A phenylalanine, its ring exposed on a beta strand, lies in the site considered here on signal peptidase complex subunit 3 from flowering plants (Mesangiospermae).

The target sequence, possibly a single domain, is: MTSISDNLNSPSPTANVHVLNINWFQKQRNGNDEVSLTLNISADLQSMFTWNTKQVFVFLAAEYETPENALNQVSLWDGIIPSKEHASFWIQTTNKYRFIDQGSNLVGKDFNLTLHWHVMPKTGKMFADKIVIPGYRLPNDYR

The starting minibinder, 72 residues long, is: QNPNVNNIKLLDRFIDAYFDAMAPDDPSPEERRRYRREKRQLLREAEARVRETRNPSEAVEFVRRRVEAFFQ

Predicted starting complex, target first:
Amino acid sequence: MTSISDNLNSPSPTANVHVLNINWFQKQRNGNDEVSLTLNISADLQSMFTWNTKQVFVFLAAEYETPENALNQVSLWDGIIPSKEHASFWIQTTNKYRFIDQGSNLVGKDFNLTLHWHVMPKTGKMFADKIVIPGYRLPNDYR
Amino acid sequence: QNPNVNNIKLLDRFIDAYFDAMAPDDPSPEERRRYRREKRQLLREAEARVRETRNPSEAVEFVRRRVEAFFQ
């Protein structure tokens, strides 16, 4: 490929998420496990912005397996990036959406934090991509 | 509390964002009303899919196809 393309010289997207604190971790009265996290979410999605990009919709999900389901996906946070200027970001937040399992499956649970994004173009079709960040684990006891 | 509530909230925001991306600039009041009706119906349908399949990613793909068809 020898064309002068912005994509040939653009850095690949990056994302990182740190769990800064487990604020609490409890079994709710209905038996569902729930956890509150303080998160540091950083990403560089600047390469997703071309002349044809209107905005990028971003969400962060916790993704894990249980005996009942091969994939459990629980949204924790989302945002809209309106321009390239806003596409390199760092935020600290408590999970915006409840991190709750439909059963009692979070004690000691290994999970991924996956940043999903959808590039919404000015013309043509939207496309989606993601970065899967593995290696997270919830505590072995409620707190 | 319904554990699917978070995925429904995500879908609502995704639907709003995608309509905003696809709609013409400065829509008329009648157009805004038509979009609002379609967004509500689409959210109800997407919600039903999440409750049946427990697969929010499938519901997001369903929404994508429907919004693209609505603006064709």

That phenylalanine is the target's Phe57, and the binder's first helix lies across it. The binder's third helix and the loop before it meet the target nearby. Every structure and outcome below reflects how a predictive model sees the interface, and none comes from an experiment. Each variant alters the working design, the best binder so far, and replaces it only if predicted to bind better.

Problem: What happens on changing valine 60 to leucine, in the third helix?

Solution: The variant is predicted to bind better and becomes the working design. Val60 only grazes the target's His118, whereas Leu60 rests against both His118 and Phe59. The longer side chain probably fills a gap beside these rings.

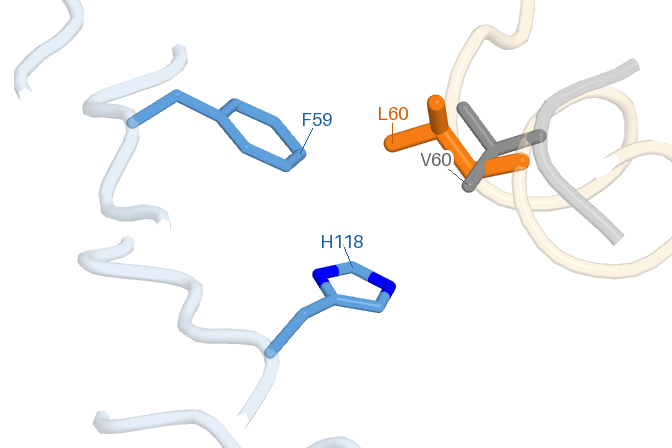
Valine 60 to leucine, with the old side chain gray, the new one orange and the target's Phe59 and His118 blue. Only one of the repeated predictions is pictured each time, with dashes for its possible hydrogen bonds; the description keeps to bonds found in a majority of the models.

Problem: How does arginine 64 to tryptophan, one turn further along, fare?

Solution: Predicted binding is about the same. Trp64 keeps arginine's contact with the target's Met126 and adds His118, Phe127 and Ala128. The binder's Glu68, however, loses its hold on target Lys125 and the Met126 backbone, which may cancel the gain.

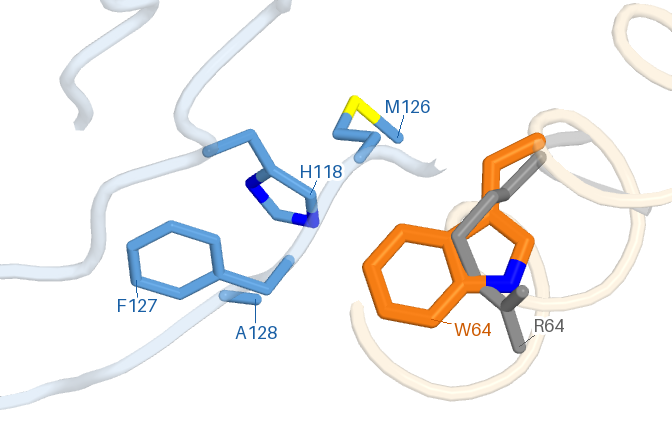
Arginine 64 to tryptophan, beside target His118, Met126, Phe127 and Ala128.

Problem: In the first helix, what follows from phenylalanine 14 to threonine?

Solution: This is predicted to be severely damaging. Phe14 spans the target's Phe57, His118, Met120 and Met126, while threonine reaches only Phe57. The binder's Tyr18 picks up His118, apparently without making up for the ring.

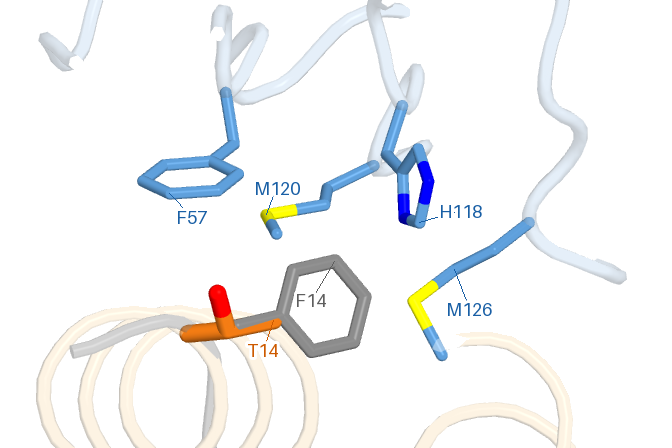
Phenylalanine 14 to threonine, with target Phe57, His118, Met120 and Met126.

Problem: What about asparagine 6 to isoleucine, early in that helix?

Solution: The substitution is predicted to be tolerated, with no gain. Asn6 touches the target's Tyr97 and hydrogen bonds with Ser75 and the Arg98 backbone. Ile6 meets target Phe59 instead, and the binder's Asn7 takes over the Tyr97 contact, suggesting a shift that trades one fit for another.

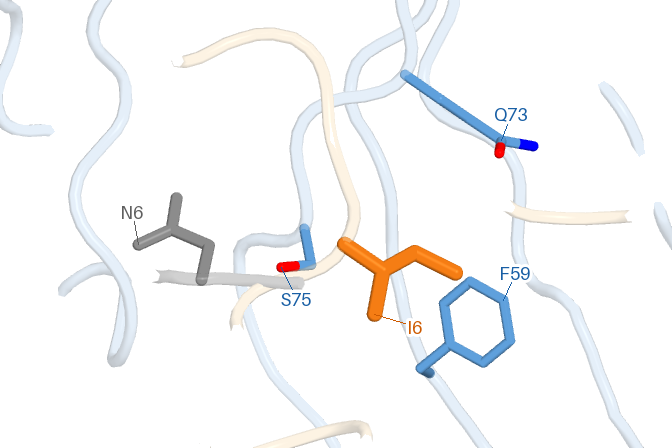
Asparagine 6 to isoleucine, with the old binder overlaid on the new pose, near target Phe59, Gln73 and Ser75.

Problem: Does serine 57 to leucine, in the third helix, matter?

Solution: The variant is predicted to bind about as well as before. Serine's hydrogen bonds to the target's Gln73 give way to leucine's packing against Phe59, Gln73 and His116, plausibly an even exchange.

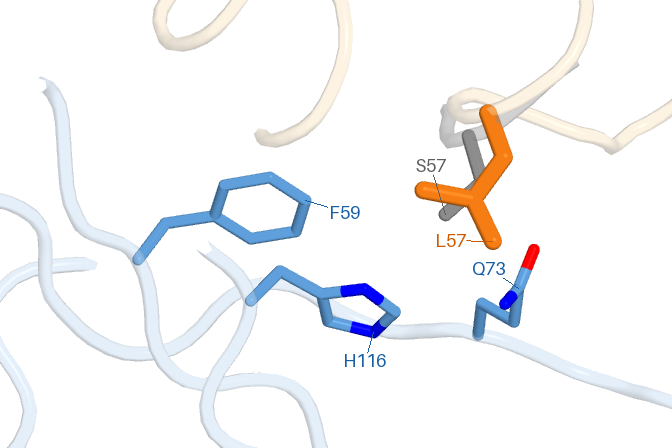
Serine 57 to leucine, among target Phe59, Gln73 and His116.

Problem: What does asparagine 55 to leucine do in the loop before that helix?

Solution: It is predicted to be advantageous, and Leu55 joins Leu60 in the working design. Asparagine hardly reaches the target's Leu71 and Gln73, while leucine settles against both. Burying this nonpolar side chain seems to outweigh the hydrogen bonds to Gln73 lost by the binder's Asn7 and Arg54.

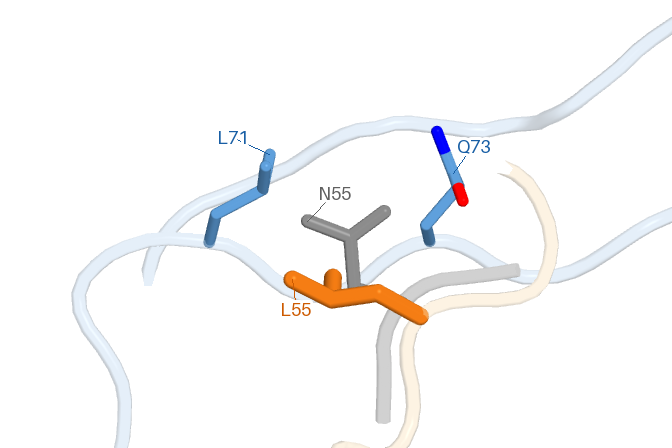
Asparagine 55 to leucine, beside target Leu71 and Gln73.

Problem: How do tyrosine 18 to methionine in the first helix and proline 56 to histidine in the third fare together?

Solution: The pair is predicted to be neutral. Met18 touches the target's Met120 and Met126, as tyrosine does. Where proline leans on target Gln73, His56 makes a backbone hydrogen bond to it and reaches Phe59. The binder also gains a salt bridge to target Asp101 but loses contacts with Lys54 and Lys125. Neither substitution can be judged separately.

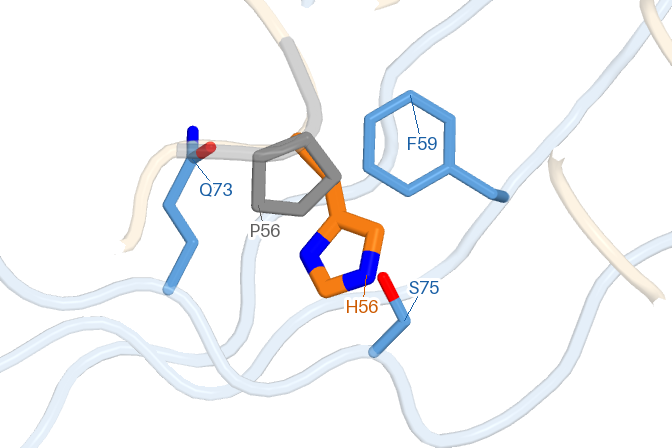
Proline 56 to histidine, near target Phe59, Gln73 and Ser75.

Problem: What is the effect of phenylalanine 14 to methionine?

Solution: The variant is predicted to bind worse. Met14 still reaches the target's Phe57, His118 and Met120 but misses Met126, and the binder's Leu60 parts from His118. A flexible chain may fit this surface less snugly than a flat ring.

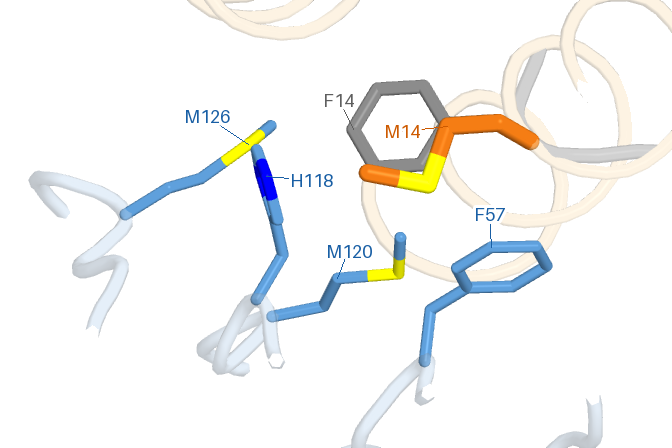
Phenylalanine 14 to methionine, with target Phe57, His118, Met120 and Met126.

Problem: What if asparagine 6 to tryptophan accompanies phenylalanine 14 to leucine?

Solution: Much worse binding is predicted. Trp6 abandons the target's Tyr97 and Arg98 for Val74, while Leu14 keeps target Phe57 and His118 but loses Met120 and Met126. Either substitution, or both, could be responsible.

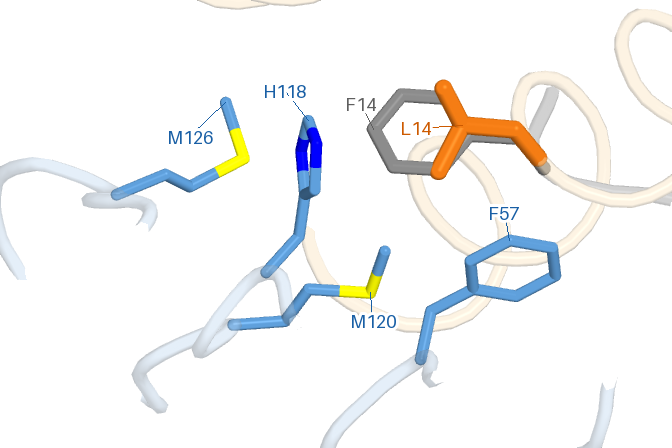
Phenylalanine 14 to leucine, with target Phe57, His118, Met120 and Met126.

Problem: How does the design respond to asparagine 6 to alanine?

Solution: Alanine is predicted to be tolerated, without benefit. It stays against the target's Tyr97 but gives up Arg98, hydrogen bond included. As with isoleucine, that bond appears dispensable.

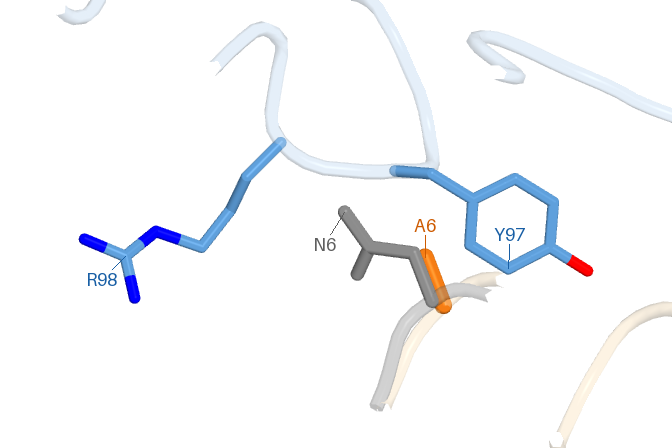
Asparagine 6 to alanine, beside target Tyr97 and Arg98.

Problem: One turn along the first helix, what comes of leucine 10 to tyrosine?

Solution: This variant is predicted to bind far worse. Leu10 nestles among the target's Phe57, Phe59, Asp78 and Tyr97, whereas tyrosine touches only Ser75 and Tyr97. The larger, hydroxyl-bearing ring probably cannot fit leucine's place against the phenylalanines.

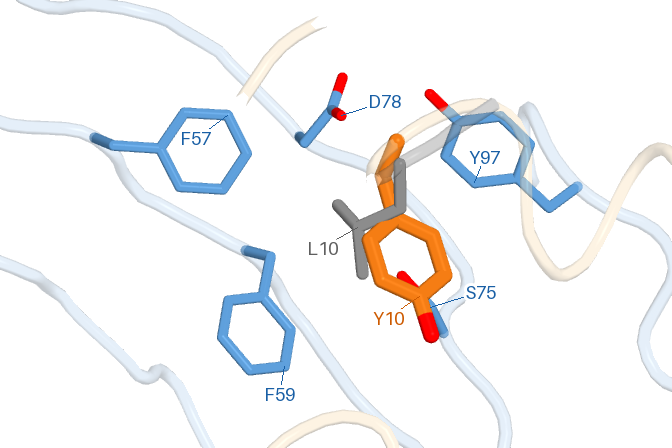
Leucine 10 to tyrosine, among target Phe57, Phe59, Ser75, Asp78 and Tyr97.

Problem: What does glutamine 1 to asparagine do at the binder's N-terminus?

Solution: It leaves predicted binding essentially unchanged. Gln1 has no stable partner here, and Asn1 merely brushes the target's Gln102, so little seems to be at stake.

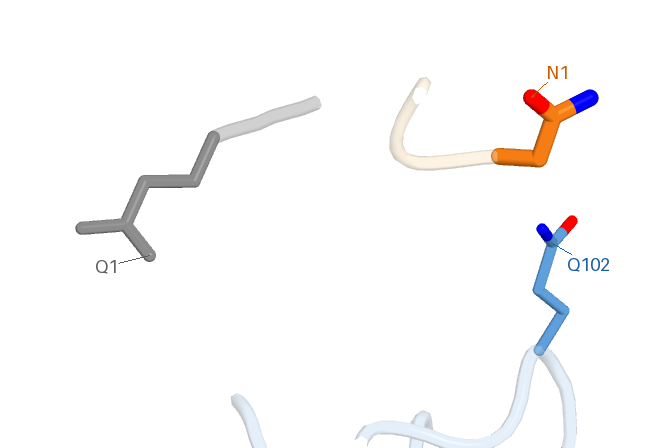
Glutamine 1 to asparagine, with the old binder overlaid on the new pose, near target Gln102.

Problem: How does phenylalanine 14 to alanine fare?

Solution: Surprisingly, it is predicted to be tolerated, about level with the working design. Of the ring's target partners, Ala14 keeps only Phe57. The binder's Tyr18 engages target His118, and its Arg64 hydrogen bonds to the target's Met126 backbone. These may compensate, but Tyr18 does the same in the threonine variant, so the contacts do not fully explain the result.

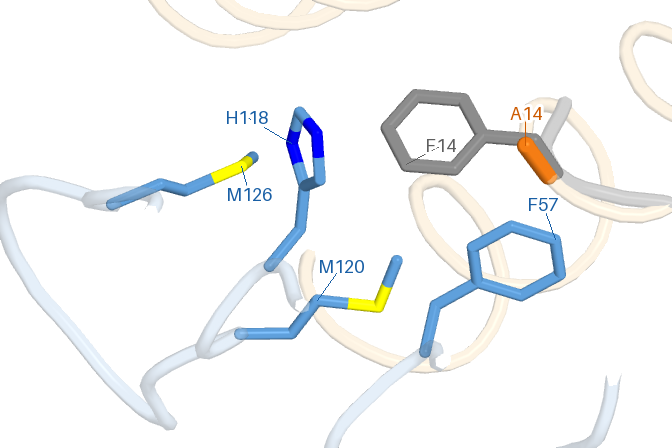
Phenylalanine 14 to alanine, with target Phe57, His118, Met120 and Met126.

Problem: With Leu55 now in the binder, what does phenylalanine 14 to threonine do?

Solution: Again it is predicted to be severely damaging. Like alanine, threonine retains only the target's Phe57, so losing the ring cannot be the whole cause. Its polar, beta-branched side chain may suit both the helix and this greasy surface poorly.

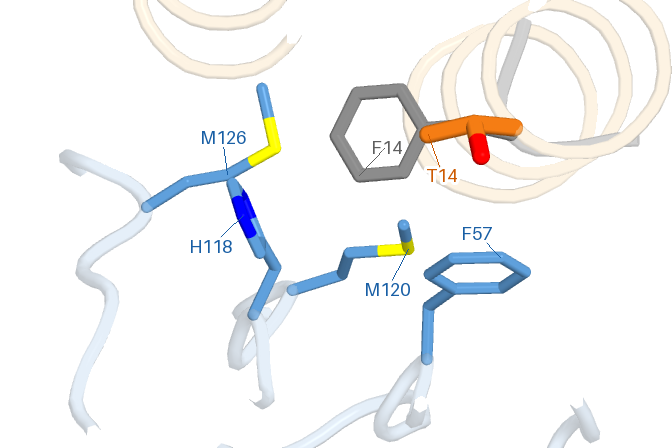
Phenylalanine 14 to threonine, again with target Phe57, His118, Met120 and Met126.

Problem: And phenylalanine 14 to glutamine?

Solution: The variant is predicted to bind far worse. Gln14 touches the target's Phe57 and hydrogen bonds to His118, but leaves Met120 and Met126. The new bond probably fails to repay the cost of taking an amide out of water.

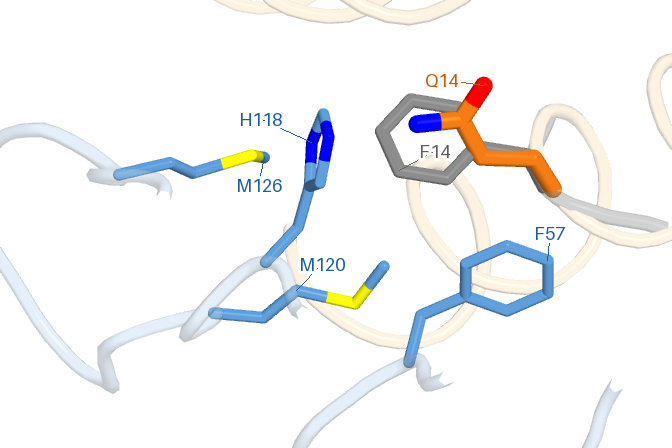
Phenylalanine 14 to glutamine, with target Phe57, His118, Met120 and Met126.

Problem: Next door, what results from arginine 13 to tyrosine?

Solution: The predicted effect is neutral. Arg13 forms a salt bridge with the target's Asp78 but sits near the like-charged Lys96. Tyrosine removes both attraction and repulsion and lies against target Phe57, Asp78, Gly79 and Ile80, apparently a balanced trade.

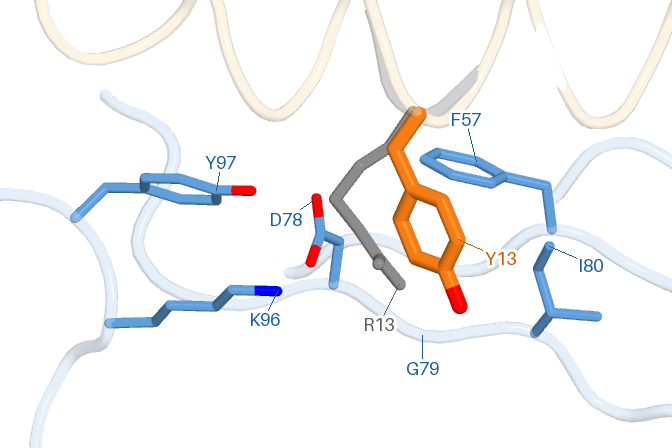
Arginine 13 to tyrosine, among target Phe57, Asp78, Gly79, Ile80, Lys96 and Tyr97.

Problem: What happens when proline 56 to valine is paired with arginine 64 to alanine?

Solution: Together they are predicted to be advantageous, and both enter the working design. Val56 reaches the target's Phe59 and makes a backbone hydrogen bond to Gln73, plausibly through the amide hydrogen that proline lacks. Ala64 keeps contact with target Met126, whose backbone now bonds to the binder's Tyr18. The binder's Arg54 also regains its backbone pairing with target Gln73. Neither substitution can take sole credit, especially as His56 makes similar contacts in a neutral variant.

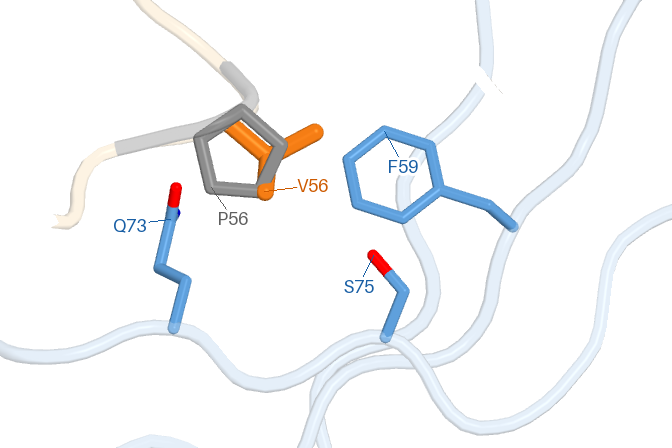
Proline 56 to valine, near target Phe59, Gln73 and Ser75.

Problem: What does serine 57 to threonine change?

Solution: The variant is predicted to bind about equally well. Threonine preserves serine's hydrogen bonds to the target's Gln73 and adds packing against Gln73 and His116, to no evident benefit.

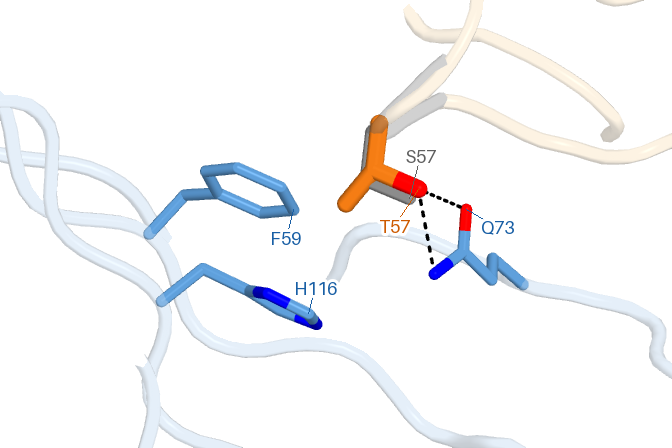
Serine 57 to threonine, among target Phe59, Gln73 and His116.

Problem: What if serine 57 to threonine comes with glutamate 68 to aspartate, later in the same helix?

Solution: The combination is predicted to be tolerated but no better. Thr57 behaves as before. Glu68 lies against the target's Lys125 and bonds to the Met126 backbone, while the shorter aspartate only skims Lys125. The binder's Tyr18 and Arg65 also lose their bonds to that backbone, suggesting that this polar network is not essential.

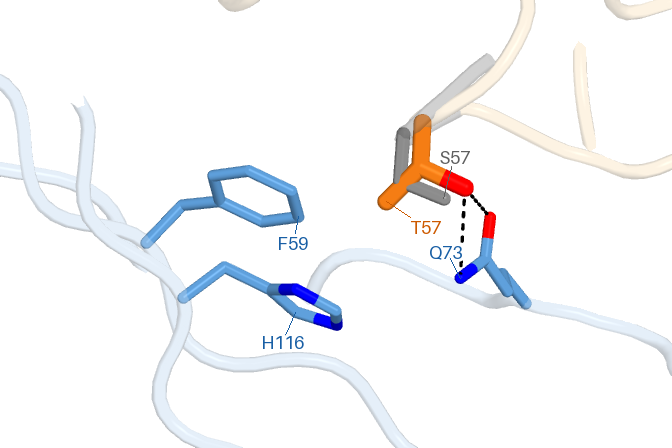
Serine 57 to threonine in the paired variant, with target Phe59, Gln73 and His116.

The best design overall carries asparagine 55 to leucine, proline 56 to valine, valine 60 to leucine and arginine 64 to alanine. It is predicted to bind far better than the start, with a confidently modelled interface.

Its sequence is: QNPNVNNIKLLDRFIDAYFDAMAPDDPSPEERRRYRREKRQLLREAEARVRETRLVSEALEFVARRVEAFFQ

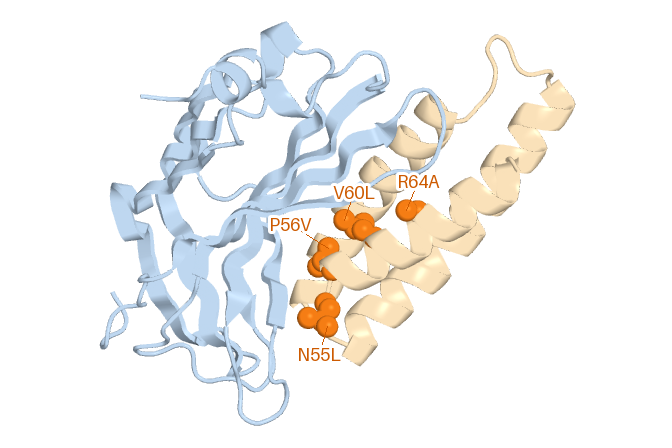
The final complex, with the target pale blue, the binder pale orange and side chains that differ from the start as orange spheres.

For this target, the predictions favor well-fitted nonpolar side chains over the exposed strands. In the binder's first helix, Leu10 covers target Phe57 and Phe59, and Phe14 spans target Phe57, His118, Met120 and Met126. From the loop and third helix, the predictions favor Leu55 against target Leu71 and Gln73, Leu60 against target Phe59 and His118, and Val56 with Ala64 as a pair. Binder positions 1, 6, 13 and 57 accept other side chains, though extra contacts there bring no predicted gain. The choices to avoid are tyrosine at binder position 10 and polar threonine or glutamine at 14, where methionine also falls short and only alanine, of those tried, matches phenylalanine.